# Side-chain changes in a minibinder against a BrnT family toxin

The target is a BrnT family toxin from Pseudomonadota, or possibly one domain of it: MFEWDENKNQQNIEKHGFDFEDARDVIPENVIRITLDDRKDYTETRYNIFGKKNNREVIITATIRNGKYRIISFRKCNNREIKRFFKE

Its binding site combines strand residues, many of them hydrophobic, with loops that carry several acidic side chains.

The starting binder has 94 residues: NSAEEAEDAEGAGLDNLSPEETKYGRKMLRFIKKMLDAIADHVDKGGPSDFDYDFDLLESQLKGLAESPRFKKRADALLAVLAELQARVERLLQ

Predicted starting complex, target first:
Amino acid sequence: MFEWDENKNQQNIEKHGFDFEDARDVIPENVIRITLDDRKDYTETRYNIFGKKNNREVIITATIRNGKYRIISFRKCNNREIKRFFKE
Amino acid sequence: NSAEEAEDAEGAGLDNLSPEETKYGRKMLRFIKKMLDAIADHVDKGGPSDFDYDFDLLESQLKGLAESPRFKKRADALLAVLAELQARVERLLQ
């Protein structure tokens, strides 16, 4: 279901503390909201997947490539994102 | 939700899915619906786009779910939504 560049995963772990392997803990079971990022400099559609991991608000950015969700980044949401996308 | 739980209960005994498999399939349907909603919202807001919205993947996932009697009604409903959305995008590219 998922794929990624392992160098990007190592960078993400160092910078944000999240391993892309753990996206399985968020998608599909703990997804709250999805938006599309339509910036004109992207050649592929990017999906912003908002969810929870261990009760922490996270965002996973992914594209679809070769019939799989290709993970680009995985990080904790900031306070603005929590307010905007995690309404309870 | 209560509607999904009722449909799961109606499907009980129609297939050999475990409780975990039933929960996972329900979550996959919810996820795919959120994907379609996000695409529809982008089409409504952004107008014409030559983006590849990857309908083939979503269709394949829904057809897989539709093979289970427990999920068939919900999966078929989402396949109809996908087909309508795909037709909308096609018209915008003309």

Binder helix 2 lies across target Pro28, Val31, Ile34 and Leu36, while helix 3 meets target Tyr47, Ile64 and Tyr69. All structures and binding outcomes here are computed predictions, not measurements. Each design is made from the best one so far, called the parent.

Design 1. The F31L variant is dropped, as it is predicted to bind worse. Binder Phe31 touches target Ile27, Pro28, Val31, Ile34, Ile49 and Tyr69. Leucine misses Ile34 and Ile49, suggesting that it is too small to fill this hydrophobic patch.

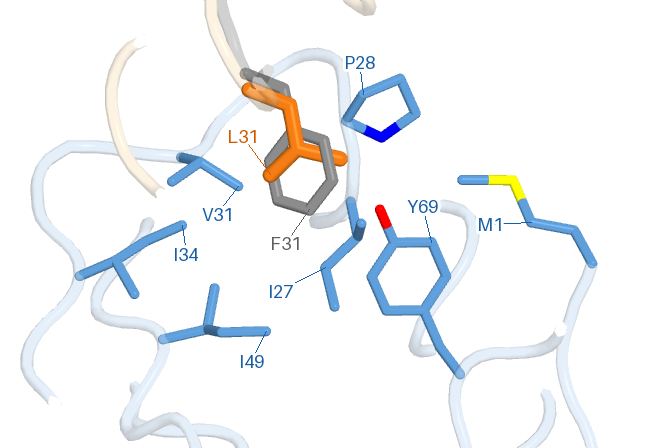
F31L, with the old side chain gray, the new one orange, and target residues including Ile34 and Ile49 blue. Dashes in these pictures mark polar contacts in a single prediction; the text counts only contacts that most of the models share.

Design 2. For predicted binding, Y24E+D54P is detrimental. Binder residue 24 leaves target Pro28. The proline adds contact with target Tyr47, but neighboring backbone hydrogen bonds to target Thr45 and Tyr47 disappear. Either change could be responsible.

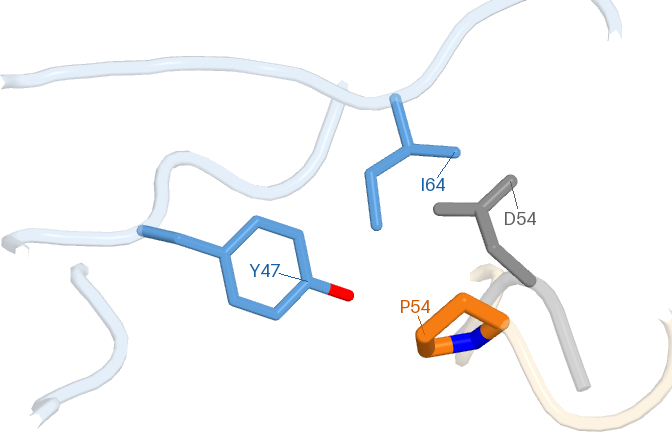
D54P beside target Tyr47 and Ile64.

Design 3. F31P+F51L is expected to make a far looser binder than the parent. The complex cannot be modeled reliably. Proline removes the aromatic ring and may distort helix 2, though its effect cannot be separated from the loop change.

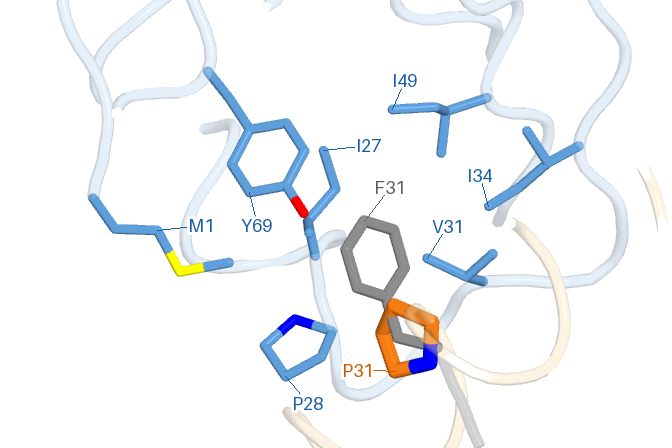
F31P overlaid on the parent's pose, near target Pro28, Val31 and Tyr69.

Design 4. Relative to the parent, G46H is predicted to bind better, and it is carried forward. Neither glycine nor histidine makes lasting target contact from this helix 2 position. Binder Phe51 gains contact with target Tyr42 and Glu44, so the benefit may be indirect.

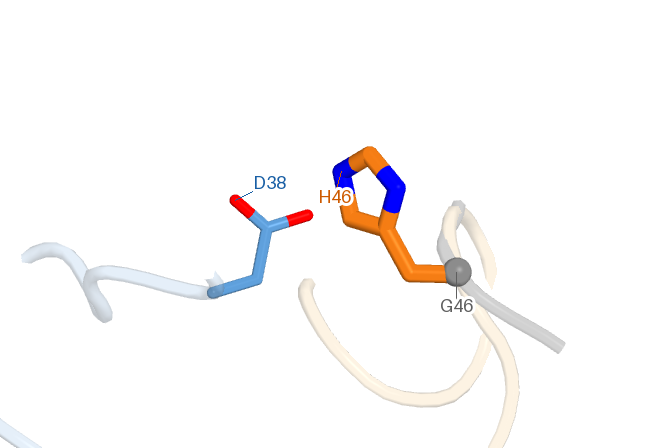
G46H with target Asp38.

Design 5. H46K basically leaves predicted binding where it was, so histidine stays. The lysine only grazes target Asp38, forming no salt bridge despite their opposite charges.

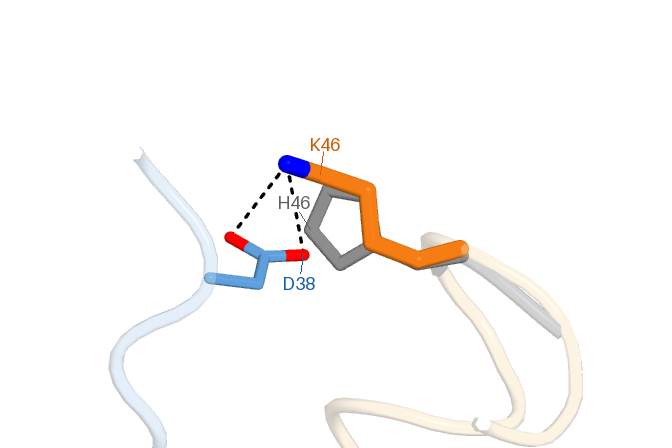
H46K with target Asp38.

Design 6. Consider F31Y+F51L. It badly hurts predicted binding, and no dependable placement emerges. In the parent, binder Phe31 occupies the hydrophobic patch and Phe51 rests along target residues Tyr42 through Thr45. This pair alone cannot show which change matters more.

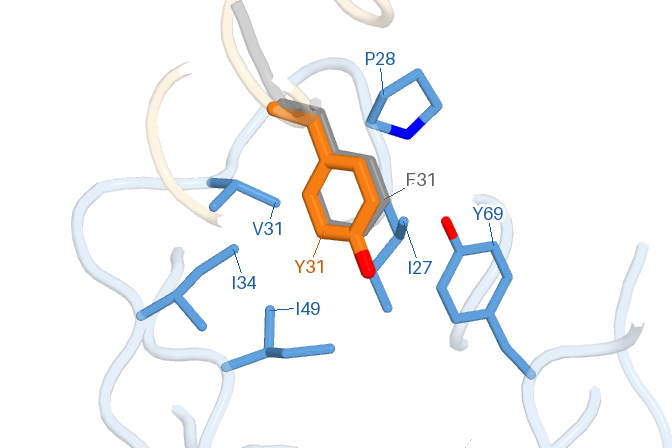
F31Y overlaid on the parent's pose, near target Ile34, Ile49 and Tyr69.

Design 7. The F31Y variant is dropped, with far worse predicted binding even on its own. Tyrosine hydrogen-bonds to target Tyr69 but loses target Ile49, and binder Leu57 separates from target Ile64 and Tyr69. The patch seems to accommodate an added hydroxyl poorly, even with a partner available.

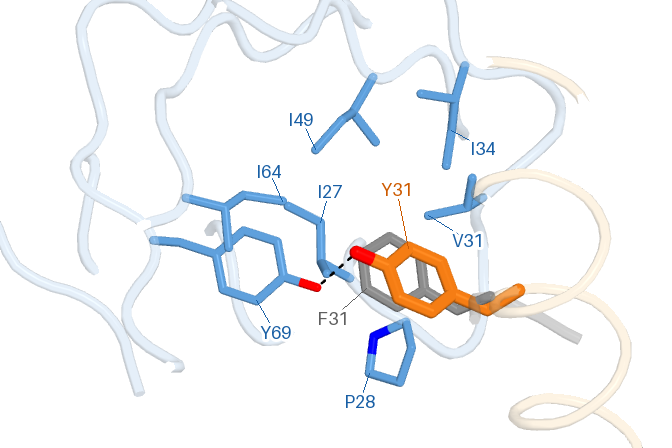
F31Y among target Ile49, Ile64 and Tyr69.

Design 8. For modeled binding, D54F is detrimental. Binder Asp54 in helix 3 touches target Ile64, and phenylalanine adds target Thr45 and Tyr47. However, binder Phe51 loses target Tyr42 and Glu44, and binder Tyr53 loses target Leu36. The ring may gain its contacts at its neighbors' expense.

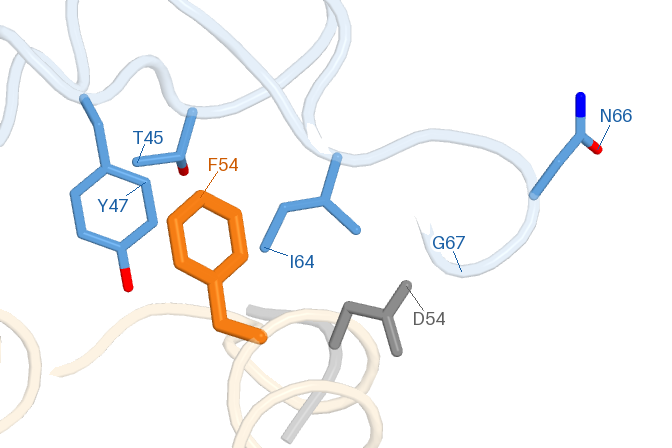
D54F beside target Thr45, Tyr47 and Ile64.

Design 9. G25K+D54Q is expected to make the binder neither tighter nor looser, and the parent stays. Binder position 25 remains off the interface. Glutamine hydrogen-bonds to target Tyr47, but binder Phe51 and Tyr53 lose the same contacts as with D54F, perhaps offsetting that gain.

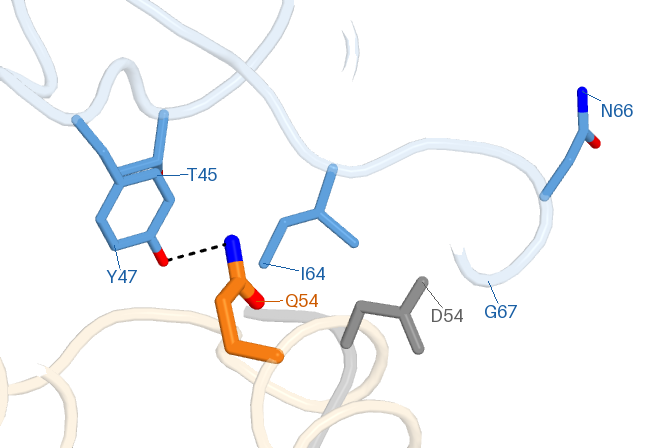
D54Q beside target Thr45, Tyr47 and Ile64.

Design 10. Relative to the parent, F31V is predicted to bind worse. Of the hydrophobic patch, valine reaches only target Pro28 and Val31. A new salt bridge from binder Lys23 to target Glu29 apparently cannot make up for the missing ring.

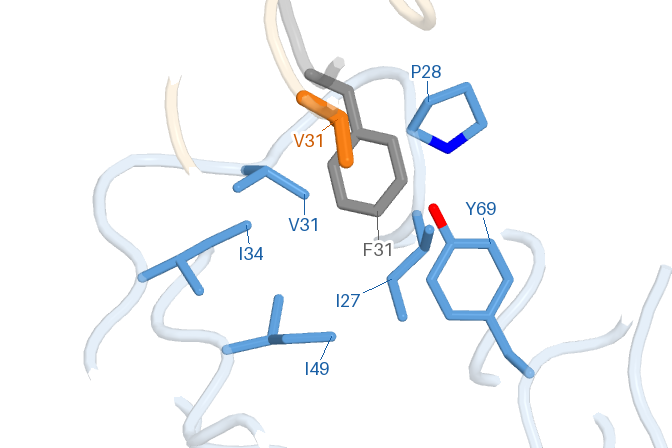
F31V facing target Pro28, Val31, Ile34 and Ile49.

Design 11. Q61F pushes predicted binding sharply downward. Binder Gln61 in helix 3 lies against target Tyr69 and hydrogen-bonds to it. Phenylalanine cannot make that bond and may crowd the site, although the variant's placement is too uncertain to confirm this.

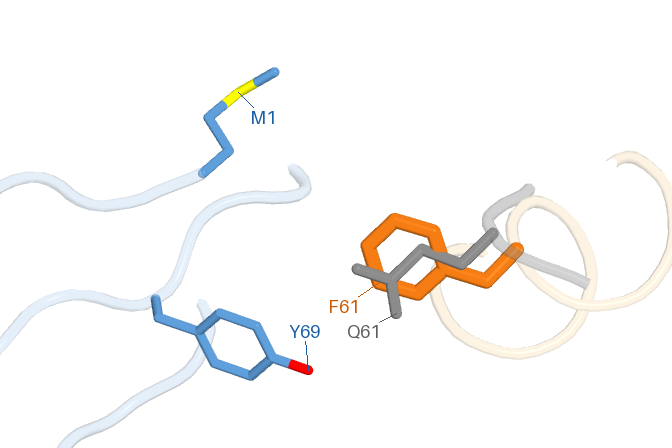
Q61F with target Met1 and Tyr69.

Design 12. Consider K27N+F51H. It helps predicted binding, and both changes enter the parent. Binder Asn27 keeps lysine's contacts with target Pro28 and Glu29, while binder Lys23 gains a salt bridge to that glutamate. In the binder's loop, His51 trades target Thr43 and Thr45 for Asp38 and hydrogen-bonds to the backbone of target Tyr42. A polar ring may suit this acidic loop, but neither change can be credited alone.

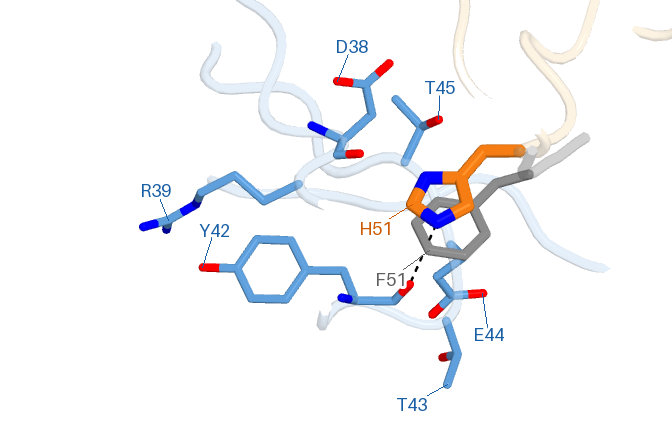
F51H beside target Asp38, Tyr42 and Glu44.

Design 13. The A38V+L57W variant is dropped for weaker predicted binding. Tryptophan meets target Ile64, Gly67 and Tyr69, just as leucine does. Valine extends alanine's reach from target Ile34 to Thr35 and Leu36, but binder Met35 loses target Ile34 and binder Ile39 loses target Leu36. Extra bulk at either position may unsettle the fit.

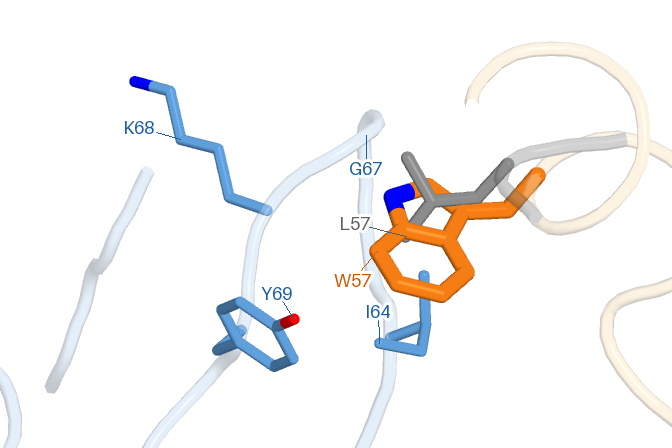
L57W beside target Ile64, Gly67 and Tyr69.

Design 14. For computed binding, F31I+M35S is strongly detrimental. Isoleucine retains only target Pro28 and Val31, and serine scarcely reaches target Ile34 and Tyr47, against which methionine rests. Together the changes probably hollow out the hydrophobic face of helix 2.

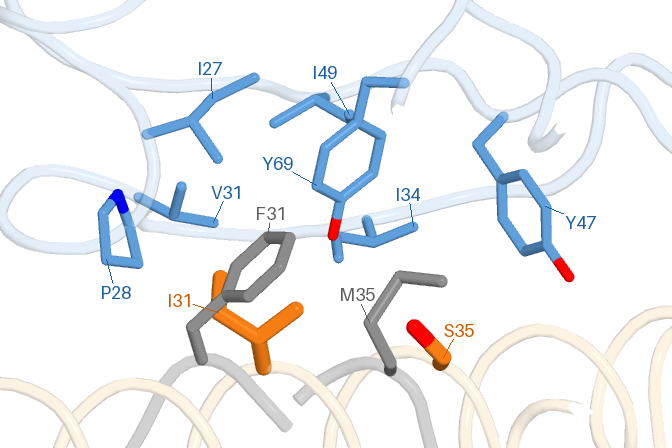
F31I+M35S with target Val31, Ile34, Tyr47 and Ile49.

Design 15. S49H+L57I is expected to bind about as tightly as the parent and is not kept. Binder loop residue 49 switches its hydrogen bond from target Asp38 to Thr45, and binder His42 also releases that aspartate. The isoleucine loses target Tyr69. The contacts do not explain why these losses cost so little.

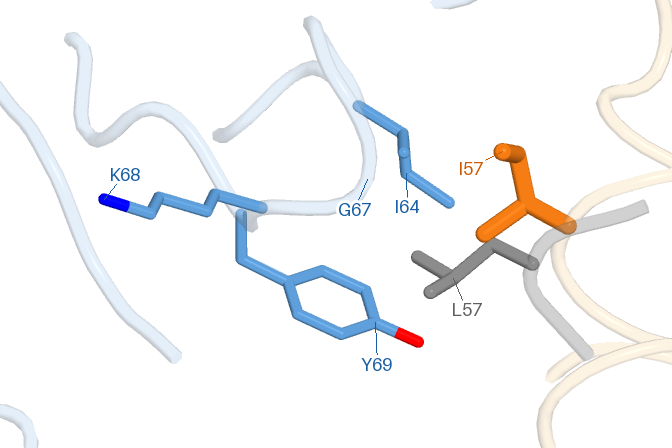
L57I beside target Ile64, Gly67 and Tyr69.

Design 16. Relative to the parent, Y53K is predicted to bind better, and it is kept. Binder Tyr53 in helix 3 touches target Leu36 and makes a backbone hydrogen bond to target Tyr47. Lysine instead forms a salt bridge with target Glu44, while binder Ile39 gains target Tyr47 and binder Leu57 gains target Lys68. These gains plausibly outweigh the losses, which include binder Asp52's backbone bond to target Thr45.

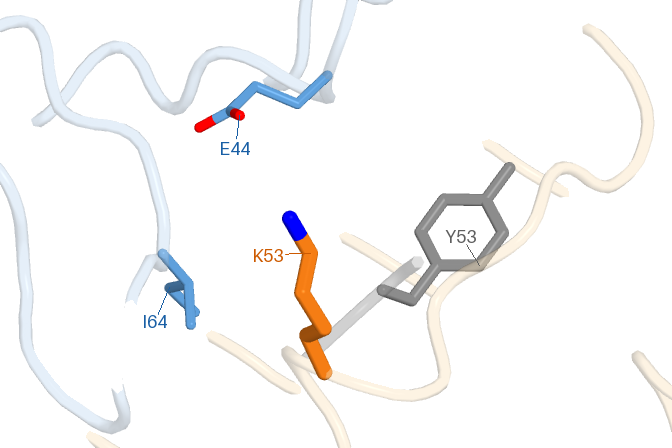
Y53K near target Glu44 and Ile64, with the old binder overlaid on the new pose.

The best design overall carries K27N+G46H+F51H+Y53K and is predicted to bind far better than the start, with a confidently modeled interface.

Its sequence is: NSAEEAEDAEGAGLDNLSPEETKYGRNMLRFIKKMLDAIADHVDKHGPSDHDKDFDLLESQLKGLAESPRFKKRADALLAVLAELQARVERLLQ

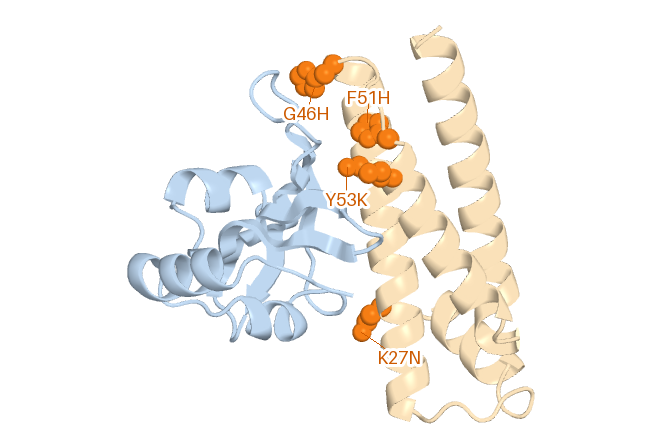
The final complex, with the target pale blue, the binder pale orange, and side chains that differ from the start as orange spheres.

The predictions favor a hydrophobic center built on binder Phe31, which spans the patch from target Pro28 to Ile49 and Tyr69. Smaller aliphatic residues fare worse there, and tyrosine far worse. Binder Met35, Ala38, Ile39 and Leu57 extend the nonpolar face. In helix 3, the models favor polar Asp54 and Gln61, which hydrogen-bond to target Tyr47 and Tyr69 respectively, and disfavor phenylalanine at either position.

Around that center, the predictions favor partners for the target's acidic loops: binder Lys53 for target Glu44, binder Lys23 for target Glu29, and binder His42 and Ser49 for target Asp38. They also favor histidine or lysine over glycine at binder position 46, and binder Asn27 and His51 as a pair. Helical prolines and added bulk at binder positions 38 and 57 look best avoided, though that evidence comes only from combined changes.